The target was a bacterial xylose isomerase.

Target sequence: MHYPPIPDPLKIAEMNAKLGKHDLSISAHGVQSFTKDHQKNKAFFEFAKKAGIRNISANPENDSFESLNRLVAEYDIRIAIHNHGPGALYDAPLDALKAVAGFDKRIGFCADLGHYIRSGVDPVEVIYQLADRLYGVHLKDFAEQKKKTEGVIIGRGHLDVEGVFKALKKIGFPADGALSLEYEENPKDPMEDIRTCLNVAAEAAQRAARS

Starting nanobody, numbered sequentially along the chain: EVQLVESGGGLVQPGGSLRLSCAASGFDFDIRRMYWVRQAPGKGLEWVATILAKGGPADYVDSVKGRFTISRDNAKKSLYLQMNSLRAEDTAVYYCAREDRYSSGENQGGGEGLYRGQGTLVTVSS

In silico complex, binder last:
């Protein structure tokens, strides 16, 4: 791998911030559904290969894994299963790992760190627990550790932003893994807040790289 | 330089108890998911228990639930298996295991791709 271990957070975050005002993103809200239909699944993998997508954000059906197991190997593309929100599959790390046990290692997860904050779970521990199958991370912070609470600039709530980057470094998070910022507050003027989040993330990443 | 050294096996009567220990060295133990696996005479490798990184949750094969407890001491770099209410079918060589380093395209199933120690023999017999 010739690229940095942590993707450029400014480019990814600016794109997700523009989409986040309408609750759209490349990773969290535009996820691909997969079924047992191998030919439809294969068609999407062909598209992903041509588009240069290395990590497919997914919410697959339980009967899709035999097909996905073949396709991740054939195309050398990862699946990052989302584990956030009501009805999300594989919420607890142990349950997630059990569901994919025995399948190709490229079938893995995207961790929504804000979800864990609102559930009272330490996001950094989740990173370590998913380690060998973690391919995506959403940075999001909240004022309180409860289900209904306000989003805040990352680092001003309960998210240990430097701890996140240290954990990603320690587990060997892929250099081409999916890292994104989700910020949905201050709808009248979100760009200044987003720039602040990006600066916090960049500084935290620099400190983690130095340790 | 990675080492996993199991101990605590022996001969025990049905209904008895044993505590297996595993000393780990050469890697960052506290951030790694750890396993106990076993191999009964003439059989393949069977997963017994998993414990997640740090002091995380644990899970067990159905046949040992309620009887076996996996635990870890991250400060001592040690993994444990407390085995109670032992049965003849628990007779096996028990291995402490860590998932081996994975590269693209490798088999993810069973006992393949696990780094394990030399094992410790547990015999449950009258």
């Amino acid at each position: 791998m010739h690229y940095p271990p942590i993707p450029d957070p400014l480019k990814i975050a600016e794109m997700n911030a523009k989409l986040g005002k309408h609750d759209l993103s490349i990773s969290a809200h535009g996820v691909q559904s997969f079924t047992k239909d191998h030919q439809k699944n294969k068609a999407f993998f062909e598209f992903a290969k041509k588009a240069g997508i290395r990590n497919i954000s997914a919410n697959p059906e339980n009967d899709s894994f035999e097909s996905l197991n073949r396709l991740v190997a054939e195309y050398d593309i990862r699946i990052a299963i989302h584990n956030h929100g009501p009805g999300a599959l594989y919420d607890a790390p142990l349950d997630a790992l059990k569901a994919v046990a025995g399948f190709d290692k490229r079938i893995g997860f995207c961790a929504d760190l804000g979800h864990y904050i609102r559930s009272g779970v330490d996001p950094v521990e989740v990173i370590y627990q998913l380690a060998d199958r973690l391919y995506g991370v959403h940075l999001k912070d909240f004022a309180e550790q409860k289900k209904k609470t306000e989003g805040v600039i990352i680092g001003r709530g309960h998210l240990d932003v430097e701890g996140v980057f240290k954990a990603l470094k320690k587990i060997g998070f892929p250099a081409d893994g999916a890292l994104s910022l989700e910020y949905e507050e201050n709808p009248k003027d979100p760009m200044e807040d987003i720039r602040t989040c990006l600066n916090v993330a960049a500084e935290a990443a620099q400190r983690a790289a130095r340790s | 330089e990675v080492q996993l050294v199991e101990s605590g096996g022996g001969l025990v009567q049905p209904g008895g108890s044993l505590r297996l220990s595993c000393a780990a060295s050469g890697f960052d133990f506290d951030i790694r998911r750890m396993y106990w696996v076993r191999q009964a005479p003439g059989k393949g490798l069977e997963w017994v228990a998993t414990i997640l990184a740090k002091g995380g949750p644990a899970d067990y094969v159905d046949s040992v639930k309620g009887r076996f407890t996996i635990s870890r001491d991250n400060a001592k770099k040690s993994l444990y298996l407390q085995m109670n209410s032992l049965r003849a079918e628990d007779t096996a060589v028990y291995y402490c295991a860590r998932e081996d380093r994975y590269s693209s395209g490798e088999n993810q199933g069973g006992g393949e791709g696990l780094y394990r120690g030399q094992g410790t023999l547990v015999t449950v017999s009258s």

All structures and binding effects described here were computed, and none was measured.

The first mutant carried L52F in CDR2, where Leu52 rested against the target's Pro93, Leu94, Leu97 and Gln129. Predicted affinity fell sharply. The model could not place the mutant reliably, perhaps because a rigid aromatic ring was too bulky for this largely aliphatic patch.

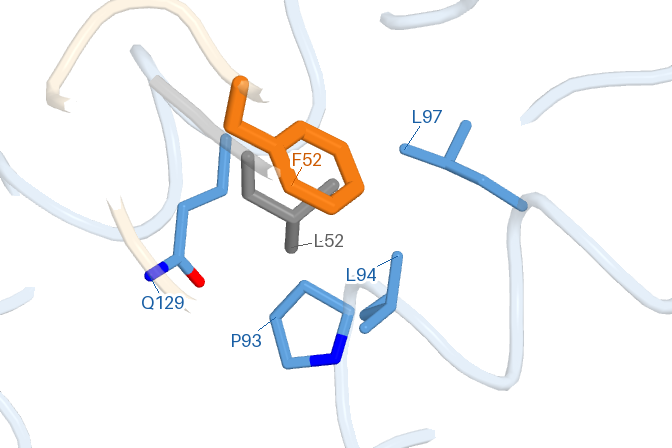
L52F beside target Pro93, Leu94, Leu97 and Gln129, with the old side chain in gray, the new one in orange and target residues in blue. Throughout, dashed lines are the polar contacts of just the one model drawn; the description keeps to bonds found in a majority of the models.

S104D put a negative charge on a CDR3 position that had no lasting contact with the target. This mutant was expected to be a much weaker binder. Its binding mode was uncertain, and the serine's contacts offered no explanation.

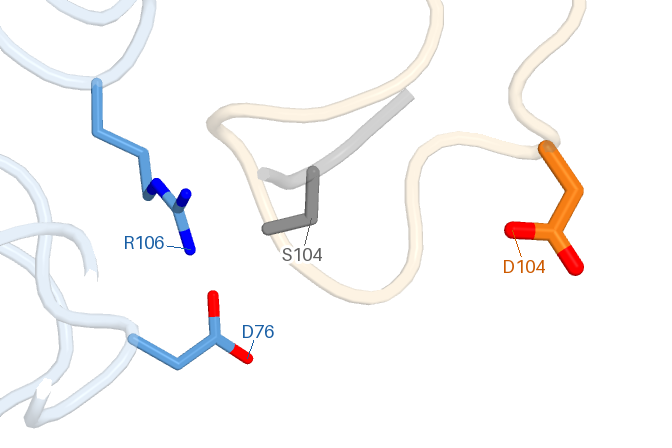
S104D laid onto the baseline's pose, with target Asp76 and Arg106.

E99Y and Q108S came together in CDR3. Glu99 lay near the like charge of target Asp132, while Gln108 grazed target Lys105 and Arg133. The pair was predicted to be very damaging. No dependable complex emerged, and the effects of the two substitutions could not be separated.

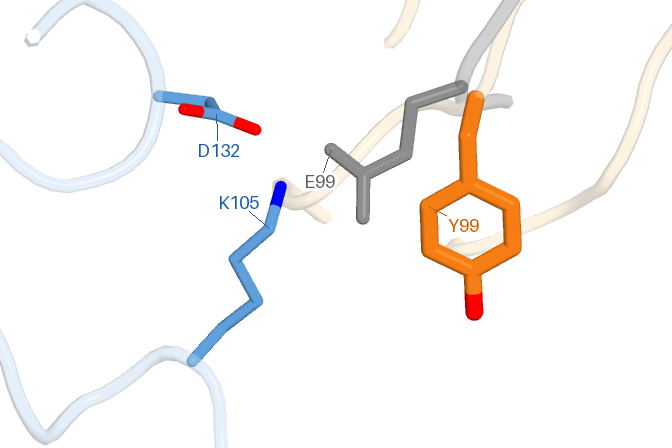
E99Y laid onto the baseline's pose, with target Lys105 and Asp132.

In CDR1, I31E replaced an isoleucine nestled against target Tyr128 and Lys170. Predicted affinity was lower than the baseline's. The new contacts could not be assigned, but the site probably favored a nonpolar group against the tyrosine ring and the lysine's hydrocarbon stem.

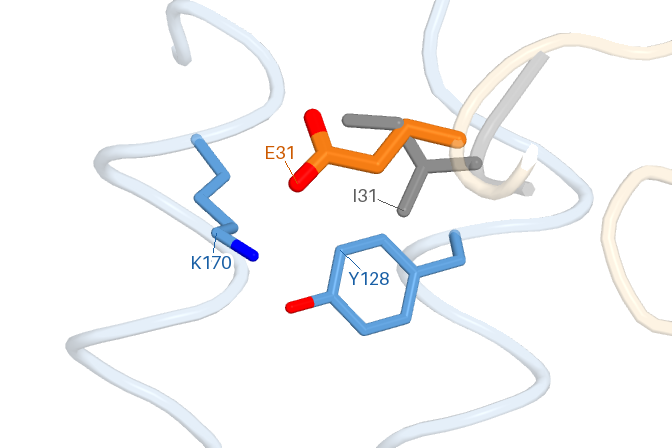
I31E overlaid on the baseline's pose, with target Tyr128 and Lys170.

A58W enlarged a CDR2 alanine that only brushed target Leu94. By the model, this mutant was far less likely to bind. It had no trustworthy pose, possibly for lack of room for an indole ring.

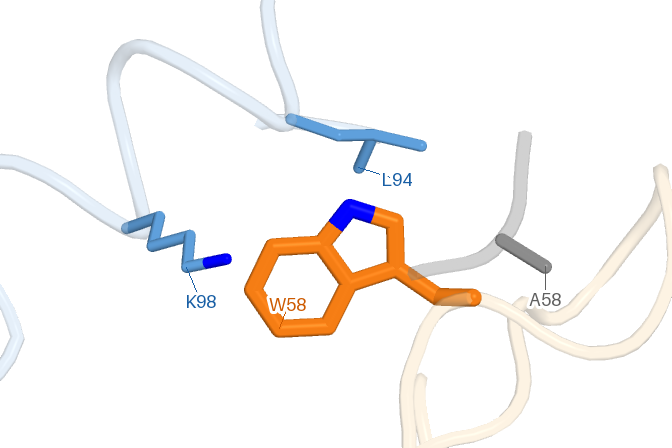
A58W near target Leu94 and Lys98.

R33N shortened a CDR1 arginine that touched target Leu97 and formed a salt bridge with target Asp132. Predicted affinity rose, and this mutant became the baseline. The nanobody shifted, with Asn33 lying against target Gln129 and hydrogen bonding to its backbone. Target Lys105 also gained packing from the binder's Glu99 and a hydrogen bond from the backbone of its Asp100. The compact amide seemed to allow a fit worth more than the lost salt bridge.

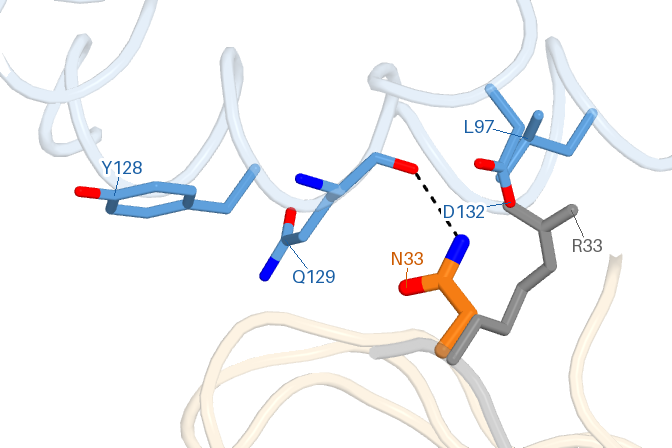
R33N among target Leu97, Tyr128, Gln129 and Asp132.

R101W changed a CDR3 arginine that leaned on target Ala131 and hydrogen bonded to its backbone. The substitution was predicted to be advantageous and was carried forward with R33N. In a shifted pose, Trp101 covered target Ala131, Asp132 and Ile171, and the backbone of binder Tyr102 hydrogen bonded to Asp132. Binder Glu99 lost its packing and a salt bridge with target Lys105, but the broad indole probably compensated by burying more nonpolar surface.

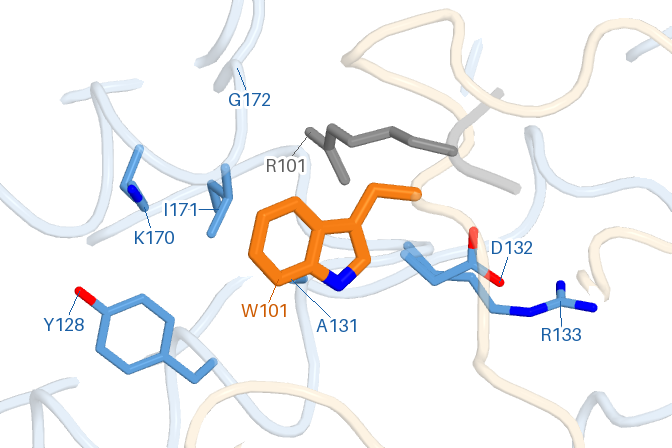
R101W with target Tyr128, Ala131, Asp132, Arg133, Lys170, Ile171 and Gly172.

Further along CDR3, N107W replaced an asparagine with no regular partner on the target. Predicted affinity dropped steeply. No clear complex was obtained, and the baseline's contacts did not account for the loss.

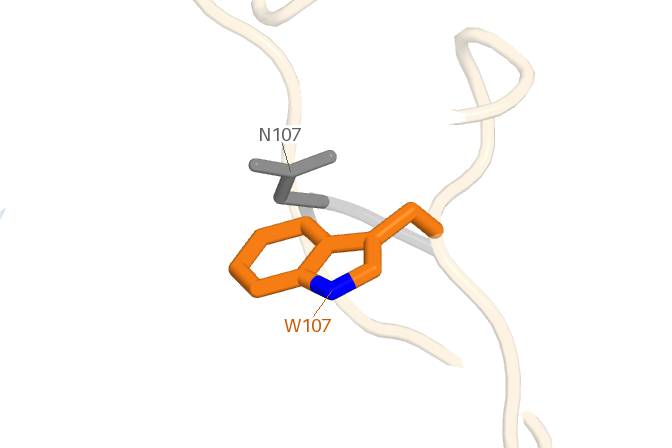
N107W laid onto the baseline's pose, with no target residue close enough to draw.

G111L added a side chain to a CDR3 glycine that also lacked a steady target contact. The result was expected to be a much weaker binder. Its placement was unreliable, and an indirect effect on the loop's shape was only a guess.

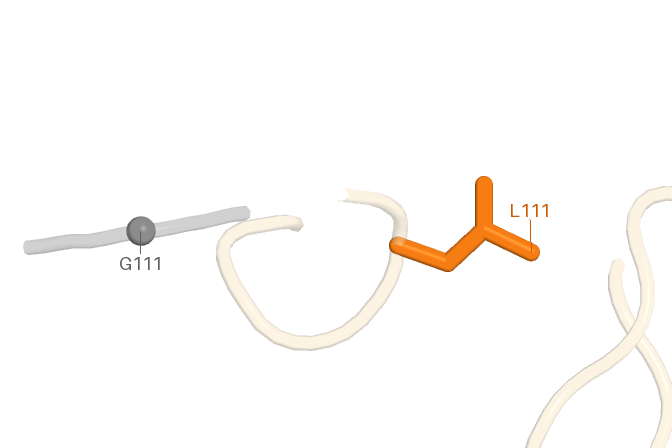
G111L overlaid on the baseline's pose, with no target residue within drawing range.

The next mutant combined A53W and D100R. In CDR2, Ala53 sat against target Tyr128 and Gln129, its backbone hydrogen bonded to the latter; in CDR3, Asp100 skimmed target Asp132. Predicted affinity was far lower, and the model settled on no convincing arrangement. Crowding at position 53 or the charge reversal at position 100 could have been responsible.

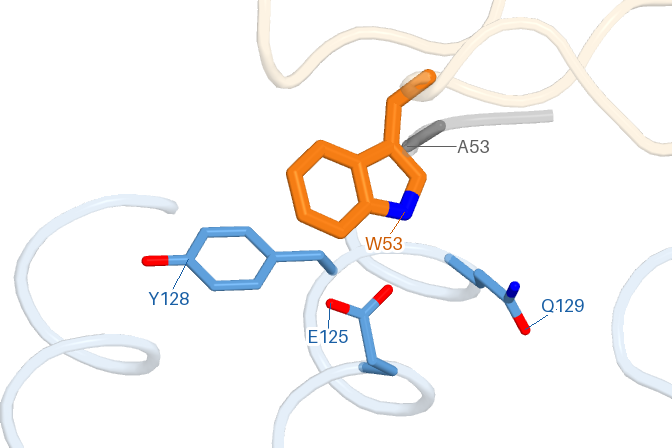
A53W beside target Glu125, Tyr128 and Gln129.

D59Y was paired with the reversion W101R. Asp59 in CDR2 contacted target Leu94 and formed a salt bridge with target Lys98, while Trp101 covered target Ala131, Asp132 and Ile171. The combination was predicted to be highly damaging. Tyr59 kept the packing but lost the salt bridge, and Arg101 held only Ile171, through packing and a hydrogen bond to its backbone. As the pose shifted, binder Glu99 regained its salt bridge to target Lys105, but binder Tyr102 lost its bond to Asp132. The reversion probably contributed, given the earlier gain from tryptophan, leaving the share of D59Y unknown.

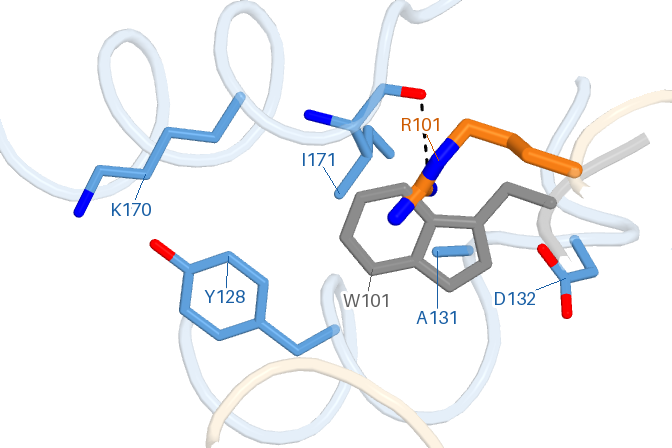
W101R with target Tyr128, Ala131, Asp132, Lys170 and Ile171.

D28R reversed the charge of a CDR1 aspartate that formed a salt bridge with target Lys170. The model rated this mutant much less likely to bind. Although no firm pose was found, an attraction had plausibly become a repulsion.

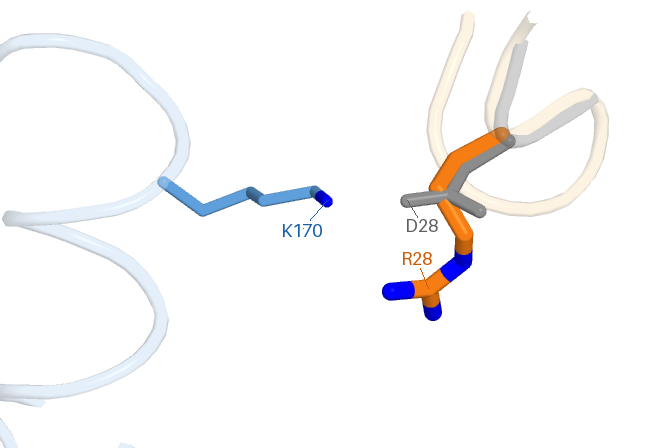
D28R laid onto the baseline's pose, with target Lys170.

E99I removed the CDR3 glutamate that lay against target Asp132 despite their like charges. Predicted affinity fell a long way, and the complex could not be modelled with confidence. Charge repulsion did not explain this result; the glutamate may have supported the loop in a way that branched, nonpolar isoleucine could not.

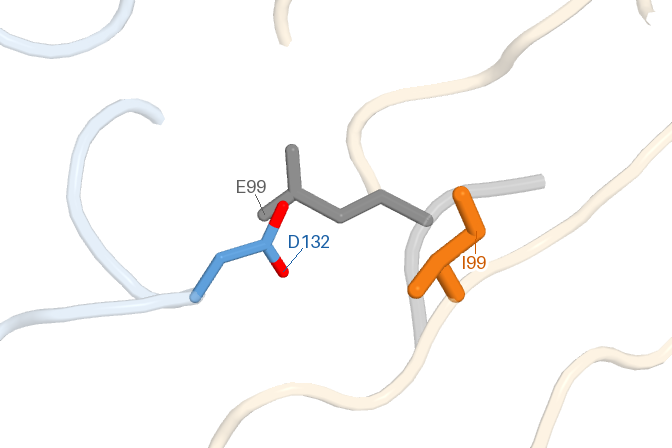
E99I next to target Asp132.

I31W and E99K together altered the isoleucine resting on target Tyr128 and Lys170 and the glutamate beside target Asp132. This mutant was expected to be a weaker binder. Trp31 kept Tyr128 but traded Lys170 for target Glu125, and Lys99 hardly reached Asp132 despite its opposite charge. The binder's Ala53 and Lys54 lost their packing on Tyr128, as did its Trp101 on Asp132. Either substitution may have disturbed these surrounding contacts.

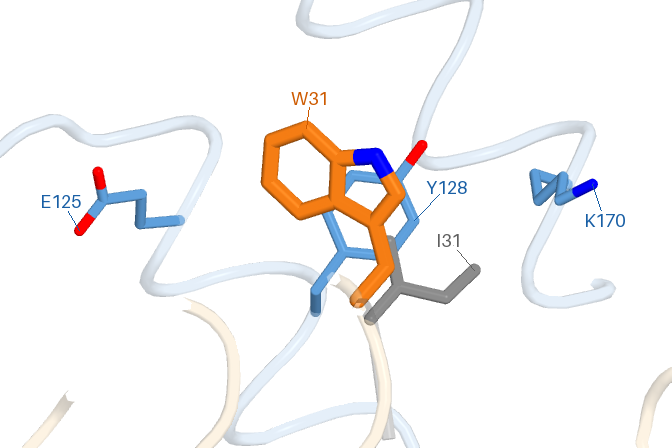
I31W with target Glu125, Tyr128 and Lys170.

E106S was combined with G111L, at two CDR3 positions without persistent target contacts. Predicted affinity was higher, and both substitutions joined the baseline. Neither new residue steadily engaged the target. Instead, binder Asn107 and Gly110 made backbone-to-backbone hydrogen bonds with target Lys105 and Ala101, respectively, and Asn107 settled against target Arg106. Binder Ala53 lost its contact with target Tyr128. Because G111L alone had been predicted to be very damaging on the same baseline, Ser106 apparently let the loop accommodate leucine. E106S was never tried alone, so whether the leucine helped remained open.

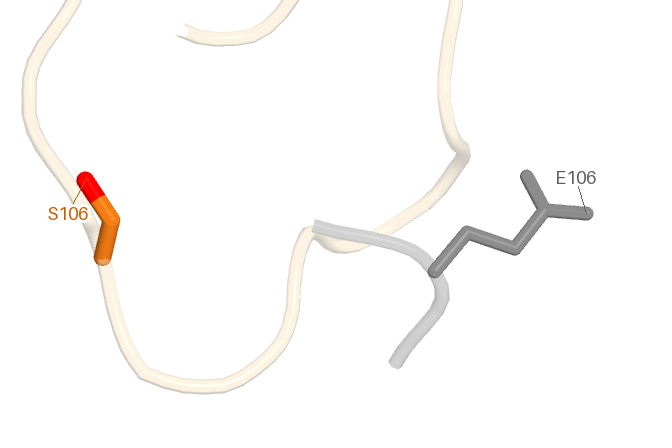
E106S with the previous binder laid onto the new pose, and no target residue close enough to draw.

G110A added a methyl group to the CDR3 glycine whose backbone bonded to target Ala101. It was predicted to be tolerated, with about the same affinity, and the baseline was kept. Ala110 lost that bond, and binder Tyr102 lost its packing and hydrogen bond with target Ala131. Binder Ala53 returned to target Tyr128, which may have offset these losses.

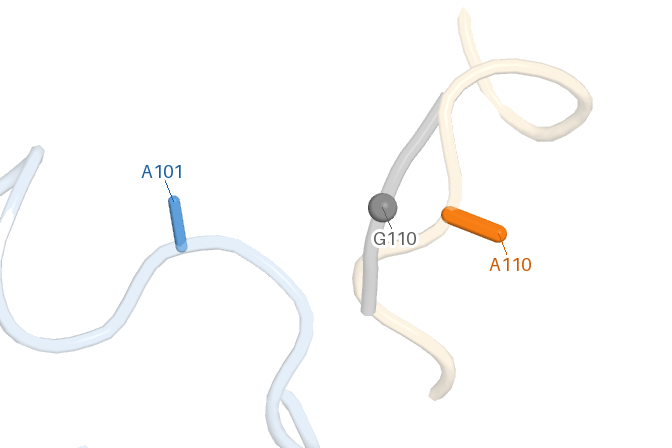
G110A beside target Ala101.

The best design overall carried R33N, R101W, E106S and G111L. It had a confidently modelled interface and was expected to be a far stronger binder than the starting nanobody.

Final sequence: EVQLVESGGGLVQPGGSLRLSCAASGFDFDIRNMYWVRQAPGKGLEWVATILAKGGPADYVDSVKGRFTISRDNAKKSLYLQMNSLRAEDTAVYYCAREDWYSSGSNQGGLEGLYRGQGTLVTVSS

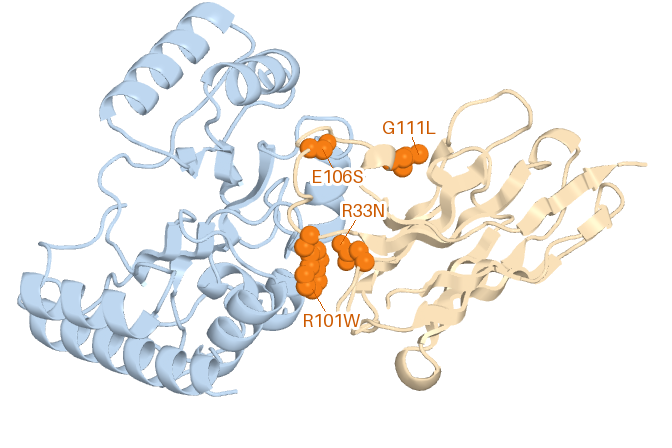
The final complex, with the target in pale blue, the binder in pale orange and side chains that differ from the start as orange spheres.

Against this target, the predictions favored acidic residues at binder positions 28 and 59, facing target Lys170 and Lys98. They favored medium-sized aliphatic side chains at position 31, against target Tyr128 and Lys170, and at position 52, against target Pro93, Leu94 and Gln129. A short amide at position 33 and a small residue at position 53 supplied hydrogen bonds to Gln129.

In CDR3, the model preferred tryptophan to arginine at position 101. Its neighbor Tyr102, never varied, made broad contact with target Ala131, Asp132, Leu134, Tyr135 and the stretch from Ile171 to Pro174. Ser106 and Leu111 were favored as a pair, accompanied by backbone hydrogen bonds from binder positions 107 and 110.

The predictions argued against the aromatic substitutions L52F, A58W and N107W, acidic residues at positions 31 and 104, a positive charge at position 28, and Leu111 without Ser106. They also favored keeping the binder's Glu99: despite its like-charged neighbor on the target, every mutant that replaced it had lower predicted affinity.